# Reading a nanobody interface on an archaeal SprT-like protein

The target was a SprT-like domain-containing protein from a Candidatus Poseidoniales archaeon, possibly just one domain of it. The site combined helices, strands and exposed loops, and the binder was a 113-residue nanobody. All structures and binding verdicts here came from computation, with nothing measured at the bench.

Target sequence: MPRPTPAQHEALLRLREHVVSHMNDLGMLGPGNQELLFNTPLGVLRKNATQRHGVTRWKRHQEGLELLTVDLHPRLLTEEWTDYGTFVMFHEFIHALGWRAHDAEFRSLEARWPNKQAVSQGPLFTNTLRLEQAKWIWYCPSCEGKFPRKRRANGRFQCRGCKVNLLDMPRSSSR

Starting nanobody: QVQLQESGGGLVQPGGSLRLSCAASGTIRGLNAAGWYRQAPGKERELVASIITETYTKYAESVEGRFTISRDNVKNTLYLQMNSLKPEDTAMYYCRDKLEDSWGQGTQVTVSS

Computed backbone of the complex, before any changes:
């Protein structure tokens, strides 16, 4: 598990202050749960992760489950993604309170988050990660479609609309 | 692993009251996210009441105003106070811990004249 840099750790602490403040305003916390969330260790995911934006981690003991950490994708800790990152931490804190599954009650709690624009940024964040991590563009010479991928197509895939073989283009570095 | 034991069920006349208890063991966190569910014969299991947060609870519409969920964190016990009981409240009542998705074995409540 990667360790957060000092700057990342400071950003995580700032996000937690915002999240706990909002959860208190929503009437979601009493003293015990507030202490739990402030004592929860905060961490980061590997920067090349694409499957999850945040994770609440547990360890099974004979005497029960121990809350280990709440980890966020480090890309969320930038100014561009602060609002969405705050929502991701809120989502993970609902898990930390004991709501493991994304059932109707979880979604009811989640829906109380006031910044609805931030909530909707999940797909945009996923797409940003995909684009930043792509090493290849699969190019359709017919429609000029460009499809970012981690691996070469090597002539094995076709453009669905044009039914022509996709060409491999190396992704140029960002300027 | 959490283990849940319900008690307090029984036979009661319409308009009567019962208090169900759910004692939890084998948990570090206690019953922080937990609730009561019920299942009548031939029907699907349904939510009766849950503690969403320390200060926020949710009830099925059919029991609101009549049932009260509460928790004793020292005894690690979840309660369901059931007042003004009706025949349609007859069911097996189950305690559920949301963290481990664990269920008790249930306690029968029968409301009959």
């Amino acid at each position: 598990m990667p360790r957060p840099t000092p700057a990342q750790h400071e950003a995580l602490l700032r996000l937690r202050e915002h999240v706990v403040s909002h959860m208190n305003d929503l009437g979601m916390l009493g003293p015990g749960n507030q202490e739990l969330l402030f004592n929860t260790p905060l961490g980061v995911l590997r920067k090349n992760a694409t499957q999850r934006h945040g994770v609440t981690r547990w360890k099974r003991h004979q005497e029960g489950l121990e809350l280990l950490t709440v980890d966020l994708h480090p890309r969320l800790l930038t100014e561009e993604w602060t609002d969405y990152g705050t929502f991701v931490m809120f989502h993970e804190f609902i898990h930390a309170l004991g709501w493991r599954a994304h059932d109707a009650e979880f979604r009811s709690l989640e829906a109380r988050w006031p910044n609805k624009q931030a909530v909707s940024q999940g797909p945009l964040f996923t797409n940003t990660l995909r684009l930043e991590q792509a090493k290849w563009i699969w190019y359709c010479p017919s429609c000029e479609g460009k499809f970012p991928r981690k691996r070469r197509a090597n002539g094995r895939f076709q453009c669905r609309g044009c039914k022509v073989n996709l060409l491999d283009m190396p992704r140029s570095s960002s300027r | 692993q959490v283990q849940l034991q319900e008690s307090g069920g029984g036979l009661v006349q319409p308009g009567g009251s019962l208090r169900l208890s759910c004692a939890a063991s084998g948990t570090i966190r206690g019953l922080n996210a937990a609730g009561w569910y019920r299942q009548a014969p031939g029907k699907e299991r349904e939510l009766v009441a849950s503690i969403i947060t320390e200060t926020y609870t949710k009830y099925a519409e059919s029991v609101e105003g009549r049932f009260t969920i509460s928790r004793d964190n020292v005894k690690n016990t979840l309660y369901l106070q059931m007042n003004s009981l009706k025949p349609e409240d007859t069911a097996m009542y189950y305690c559920r811990d949301k963290l481990e998705d664990s269920w008790g074995q249930g306690t029968q409540v029968t409301v009959s004249s």

Numbering runs sequentially along each chain, without an antibody scheme. Every substitution was made in the nanobody, on the best design so far.

## 1. R29N+A33Q

In CDR1, Arg29 lay against the target's Trp58 and hydrogen-bonded to its Ala96 backbone, while Ala33 touched its Gly98 and Trp99. Versus the starting design, R29N+A33Q was predicted to bind far worse. The complex could not be modelled reliably. Lost reach at 29 or crowding at 33 could have been responsible.

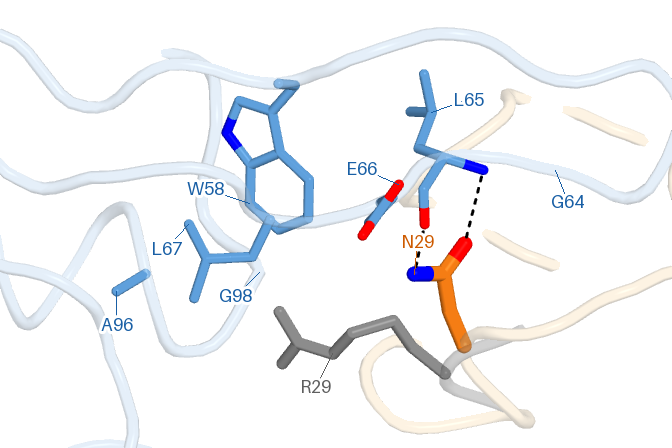
R29N near target Trp58 and Ala96, with the old side chain gray, the new one orange and target residues blue. The close-ups each come from a single predicted structure, whose polar contacts are dashed; the text goes by what most predictions agree on, which may be fewer bonds.

## 2. L99Y

Leu99 in CDR3 nestled among target Trp58, Leu65, Gly98 and Arg100, making backbone hydrogen bonds to the last two. Given L99Y, predicted binding dropped sharply. No dependable binding mode emerged, perhaps because the ring was too large for this space.

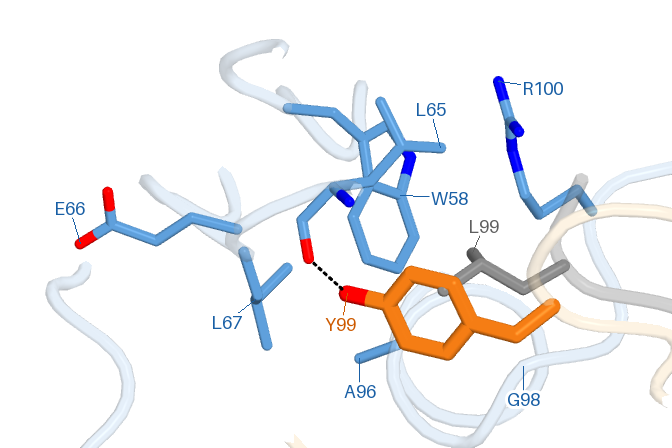
L99Y beside target Trp58, Leu65, Gly98 and Arg100.

## 3. R29L

This variant changed only Arg29, the partner of target Trp58 and Ala96. The computed verdict on R29L was affinity-reducing. Leucine kept the Trp58 contact but could not hydrogen-bond to Ala96, and the binder's Ile28 and Leu99 lost backbone bonds. Arginine probably supplied a useful polar tip as well as a greasy stem.

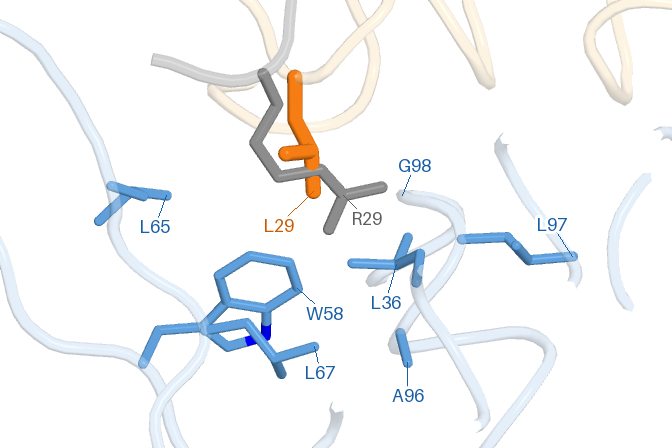
R29L near target Trp58 and Ala96.

## 4. Y56L

Tyr56 in CDR2 only grazed target Gly27 and Arg112. With Y56L installed, the nanobody was predicted to be a superior binder, and the substitution was carried forward.

Leu56 settled against target Met28, whose flexible, nonpolar side chain likely suited it. The binder's Thr55 and Glu100 gained hydrogen bonds to the backbones of Met28 and Leu65, respectively, although Ile28 and Leu99 lost backbone bonds.

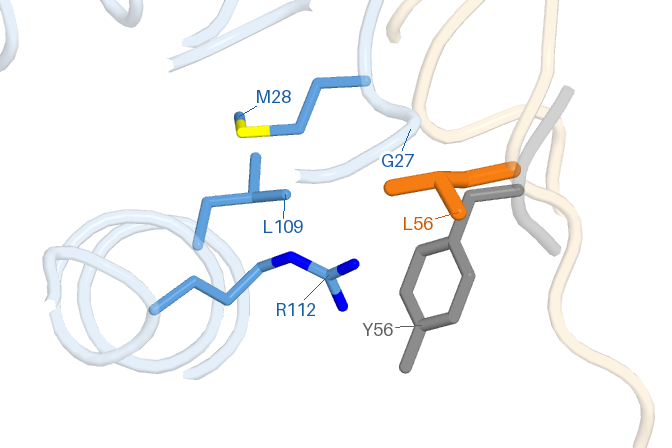
Y56L among target Gly27, Met28, Leu109 and Arg112.

## 5. E54Y+L99I

Glu54 in CDR2 hydrogen-bonded to the backbone of target Gly30, Gly32 and Asn33, while Leu99 sat by target Trp58 and Leu65. With E54Y+L99I included, the binder was expected to underperform the best design so far by a wide margin. Its placement was too uncertain to interpret. Losing the carboxylate or branching closer to the backbone at 99 might each have hurt.

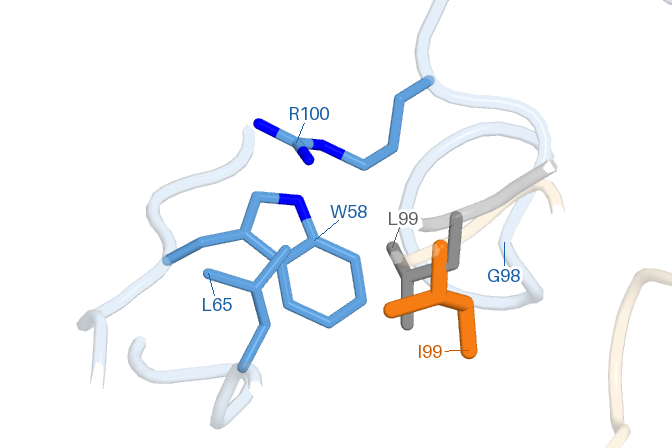
L99I beside target Trp58, Leu65, Gly98 and Arg100.

## 6. L99T

Leu99 still contacted target Trp58, Leu65, Gly98 and Arg100. Following L99T, the target was predicted to be bound worse than by the best design so far.

Threonine gained hydrogen bonds to the Gly98 backbone but no longer reached Leu65, and the binder's Asn32 lost its bonds to target Asn33 and Leu97. In this background, the gains apparently did not cover the losses.

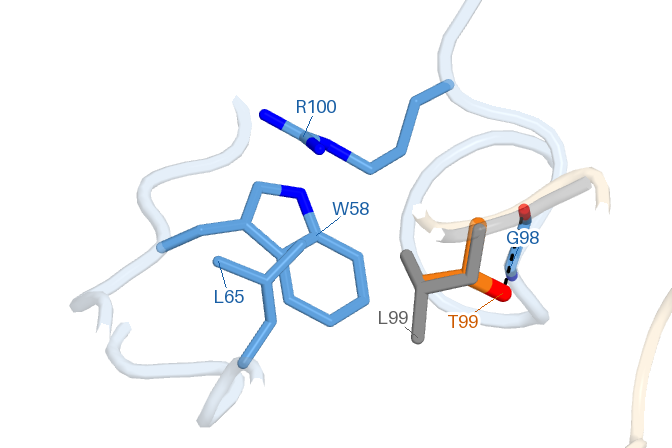
L99T with target Trp58, Leu65, Gly98 and Arg100.

## 7. L56V

Leu56 rested on target Met28. Versus the best design so far, L56V bound far worse in the prediction. Valine only skimmed Gly27, Met28 and Arg112, suggesting that a hydrophobic side chain here also needed enough length.

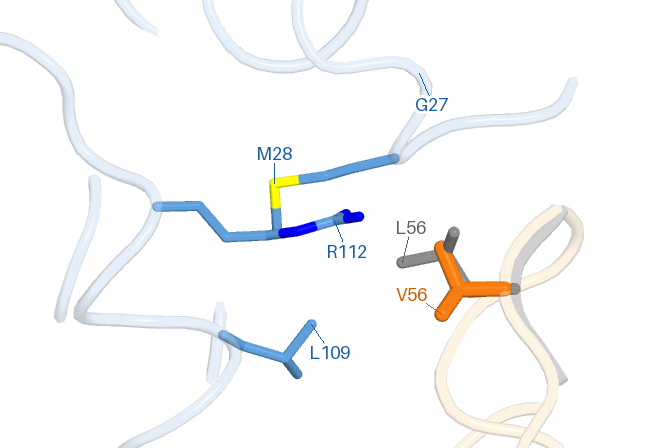
L56V near target Gly27, Met28 and Arg112.

## 8. S50D

Ser50 in CDR2 made marginal contact with target Trp99. Given S50D, modelled binding fell steeply. Aspartate put a negative charge close to target Glu105, so repulsion was the likely cause. The binder's Thr55 and Glu100 also lost their bonds to target Met28 and Leu65.

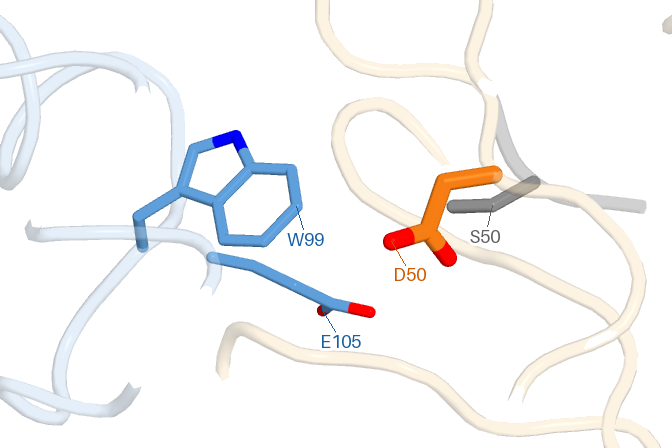
S50D next to target Trp99 and Glu105.

## 9. K98Y

Lys98 in CDR3 lay along target Trp99 and formed salt bridges with Asp103 and Glu105. K98Y was predicted to be affinity-reducing. Tyrosine touched Trp99 and Glu105, but the salt bridges vanished, as did the backbone bond from the binder's Ile52 to Trp99. This acidic patch seemed to favor a positive charge over a ring.

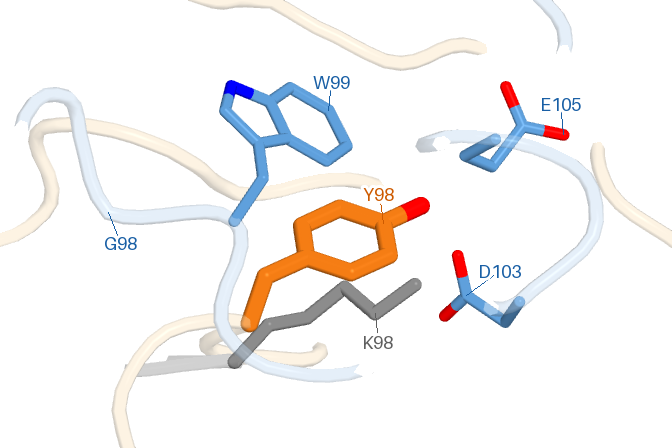
K98Y facing target Trp99, Asp103 and Glu105.

## 10. E100P

Glu100 in CDR3 formed a salt bridge with target Arg60, touched Leu65 and hydrogen-bonded to its backbone. With E100P installed, the nanobody was computed to be a greatly inferior binder. No trustworthy complex was obtained. Proline removed the charge and restricted the backbone, and either could have mattered.

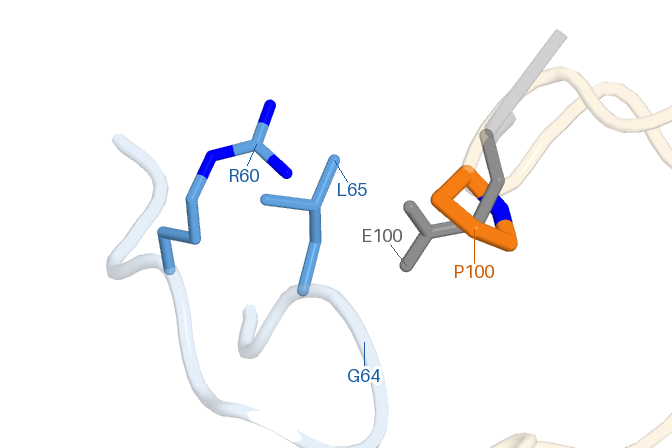
E100P near target Arg60 and Leu65.

## 11. N32V+E100Y

Asn32 in CDR1 hydrogen-bonded to target Asn33 and the Leu97 backbone, while Glu100 paired with target Arg60. Carrying N32V+E100Y, the binder was expected to trail the best design so far badly. Its position on the target was unresolved. As with E100P, the acid facing Arg60 was gone, though valine may have contributed.

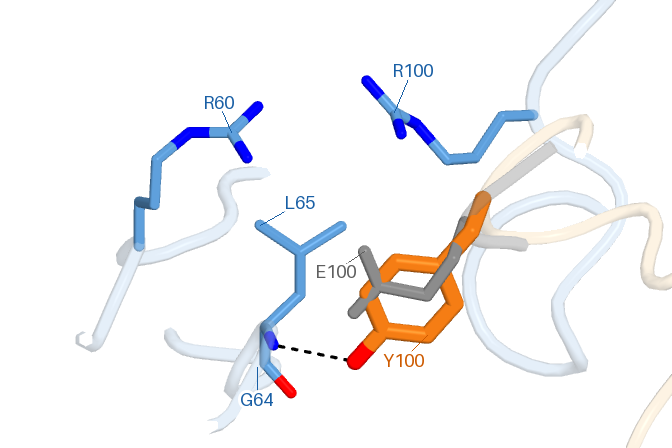
E100Y near target Arg60, Leu65 and Arg100.

## 12. N32S+T53A

Asn32 bonded to target Asn33 and Leu97, and Thr53 in CDR2 hydrogen-bonded to the target's Met28 backbone. Following N32S+T53A, the target was bound less well in the prediction.

Serine kept only the Leu97 bond, while alanine touched Met28 and Leu29 without hydrogen bonding. The binder's Glu54 also lost contacts with target Gly32 and Asn33. CDR2 may have loosened, but neither substitution could be blamed alone.

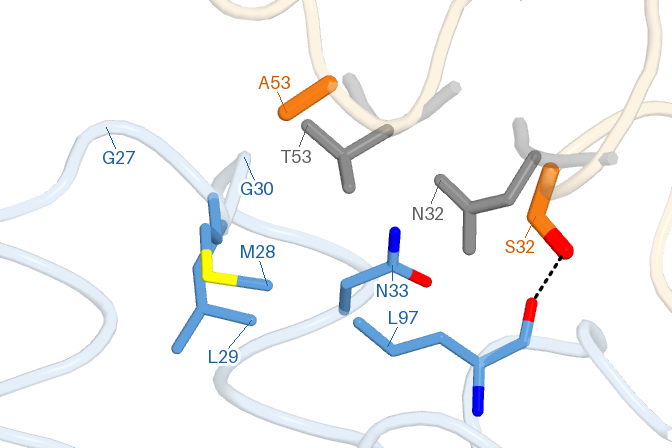
T53A and N32S near target Met28, Leu29, Asn33 and Leu97.

## 13. L56F

Leu56 leaned on target Met28. Versus the best design so far, L56F was predicted to bind worse.

Phenylalanine reached Gly27, Met28, Leu109 and Arg112, yet the binder's Ile52 and Glu54 lost hydrogen bonds to target Trp99 and Gly30. The ring may have displaced its own loop, so broader contact did not mean a better fit.

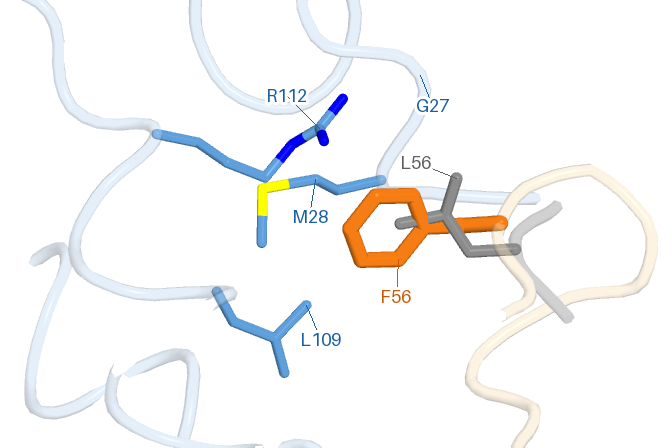
L56F among target Gly27, Met28, Leu109 and Arg112.

## 14. N32L

This variant replaced only Asn32, the hydrogen-bonding partner of target Asn33 and Leu97. Given N32L, predicted binding rose, and the substitution joined Y56L in the best design so far.

Leucine lay against target Leu97 and Gly98, and the binder's Ile28 gained contact with Glu63, Leu65 and Glu66. Hydrogen bonds were lost here and elsewhere, but covering nonpolar surface was probably worth more. Polar groups already bond well with water, so their interface bonds can bring little net gain.

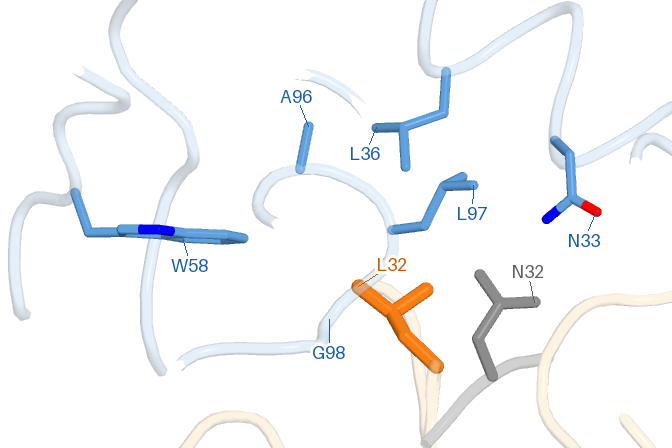
N32L near target Leu36, Leu97 and Gly98.

## 15. L32F+E54M

Leu32 touched target Leu97 and Gly98, and Glu54 hydrogen-bonded to the backbone of target Gly32 and Asn33. The computed verdict on L32F+E54M was strongly affinity-reducing. No credible arrangement of the complex was found. Phenylalanine may have been too bulky, or methionine may have left the target backbone without a partner.

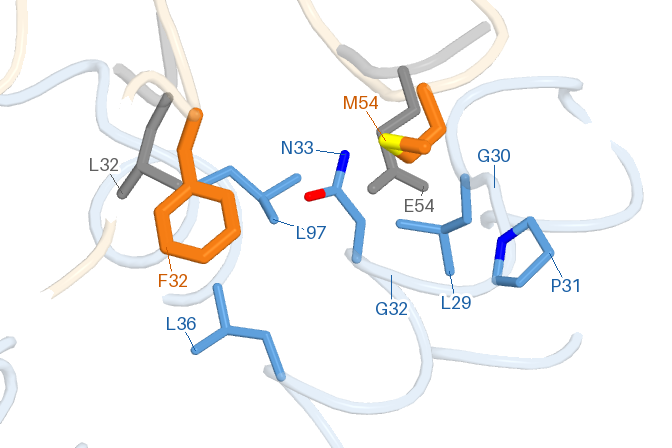
E54M and L32F near target Gly32, Asn33, Leu36 and Leu97.

## 16. S50I+L99T

Ser50 just brushed target Trp99, while Leu99 contacted target Trp58, Leu65 and Gly98. With S50I+L99T installed, the nanobody was predicted to be a superior binder, and both substitutions were kept.

Ile50 made nonpolar contact with Trp99. Thr99 gave up Trp58 and Leu65 but hydrogen-bonded to Gly98 and Arg100, and the binder's Leu32 now reached target Leu36. Since L99T alone had hurt earlier, Ile50 may have compensated, or Leu32 may have changed the context. S50I was never tried alone, so the credit could not be divided.

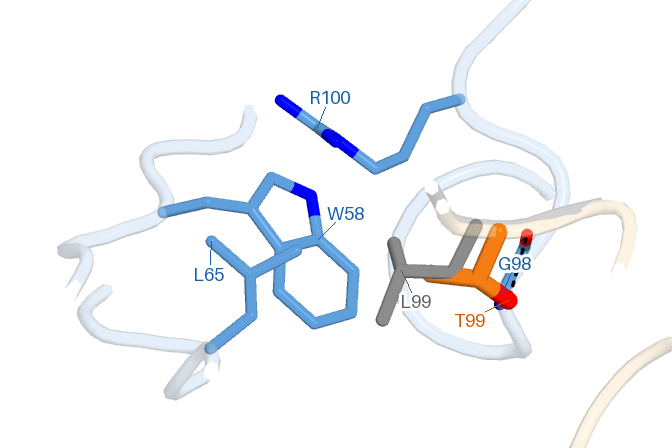
L99T alongside target Trp58, Leu65, Gly98 and Arg100.

## The best design and what the target wants

The best design overall carried N32L+S50I+Y56L+L99T. It had a confidently modelled interface and was predicted to bind far better than the start.

Final nanobody: QVQLQESGGGLVQPGGSLRLSCAASGTIRGLLAAGWYRQAPGKERELVAIIITETLTKYAESVEGRFTISRDNVKNTLYLQMNSLKPEDTAMYYCRDKTEDSWGQGTQVTVSS

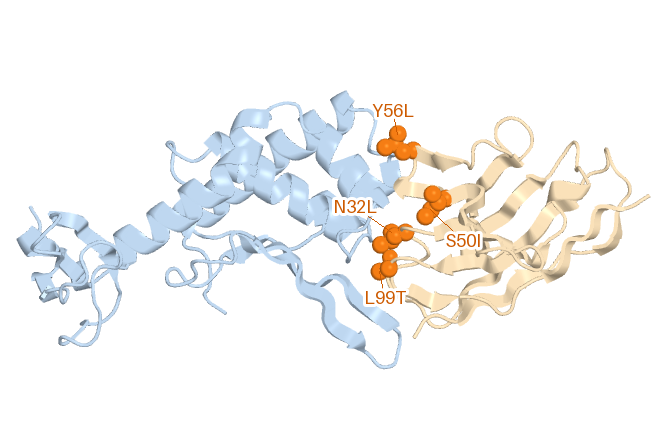
The whole final complex, with the target pale blue, the binder pale orange and side chains that differ from the start as orange spheres.

The predictions favored medium-sized aliphatic side chains on the target's nonpolar patches: binder Leu32 against Leu36 and Leu97, Leu56 against Met28 and, with Thr99 present, Ile50 against Trp99. The binder's Ile28, Ala33 and Ile52 also contributed packing but were never varied alone.

They also favored keeping complementary charges, with binder Lys98 facing Asp103 and Glu105, and Glu100 facing Arg60. Arginine was preferred at binder position 29. Polar residues at 53 to 55 bonded to the target backbone between Gly27 and Asn33, though Thr53 and Glu54 were only changed in paired substitutions and Thr55 not at all. Position 99 took leucine or, in the final context, threonine.

The choices to avoid, on these predictions, were an acid at 50, a short side chain at 56, proline at 100 and aromatic rings at 56, 98 or 99.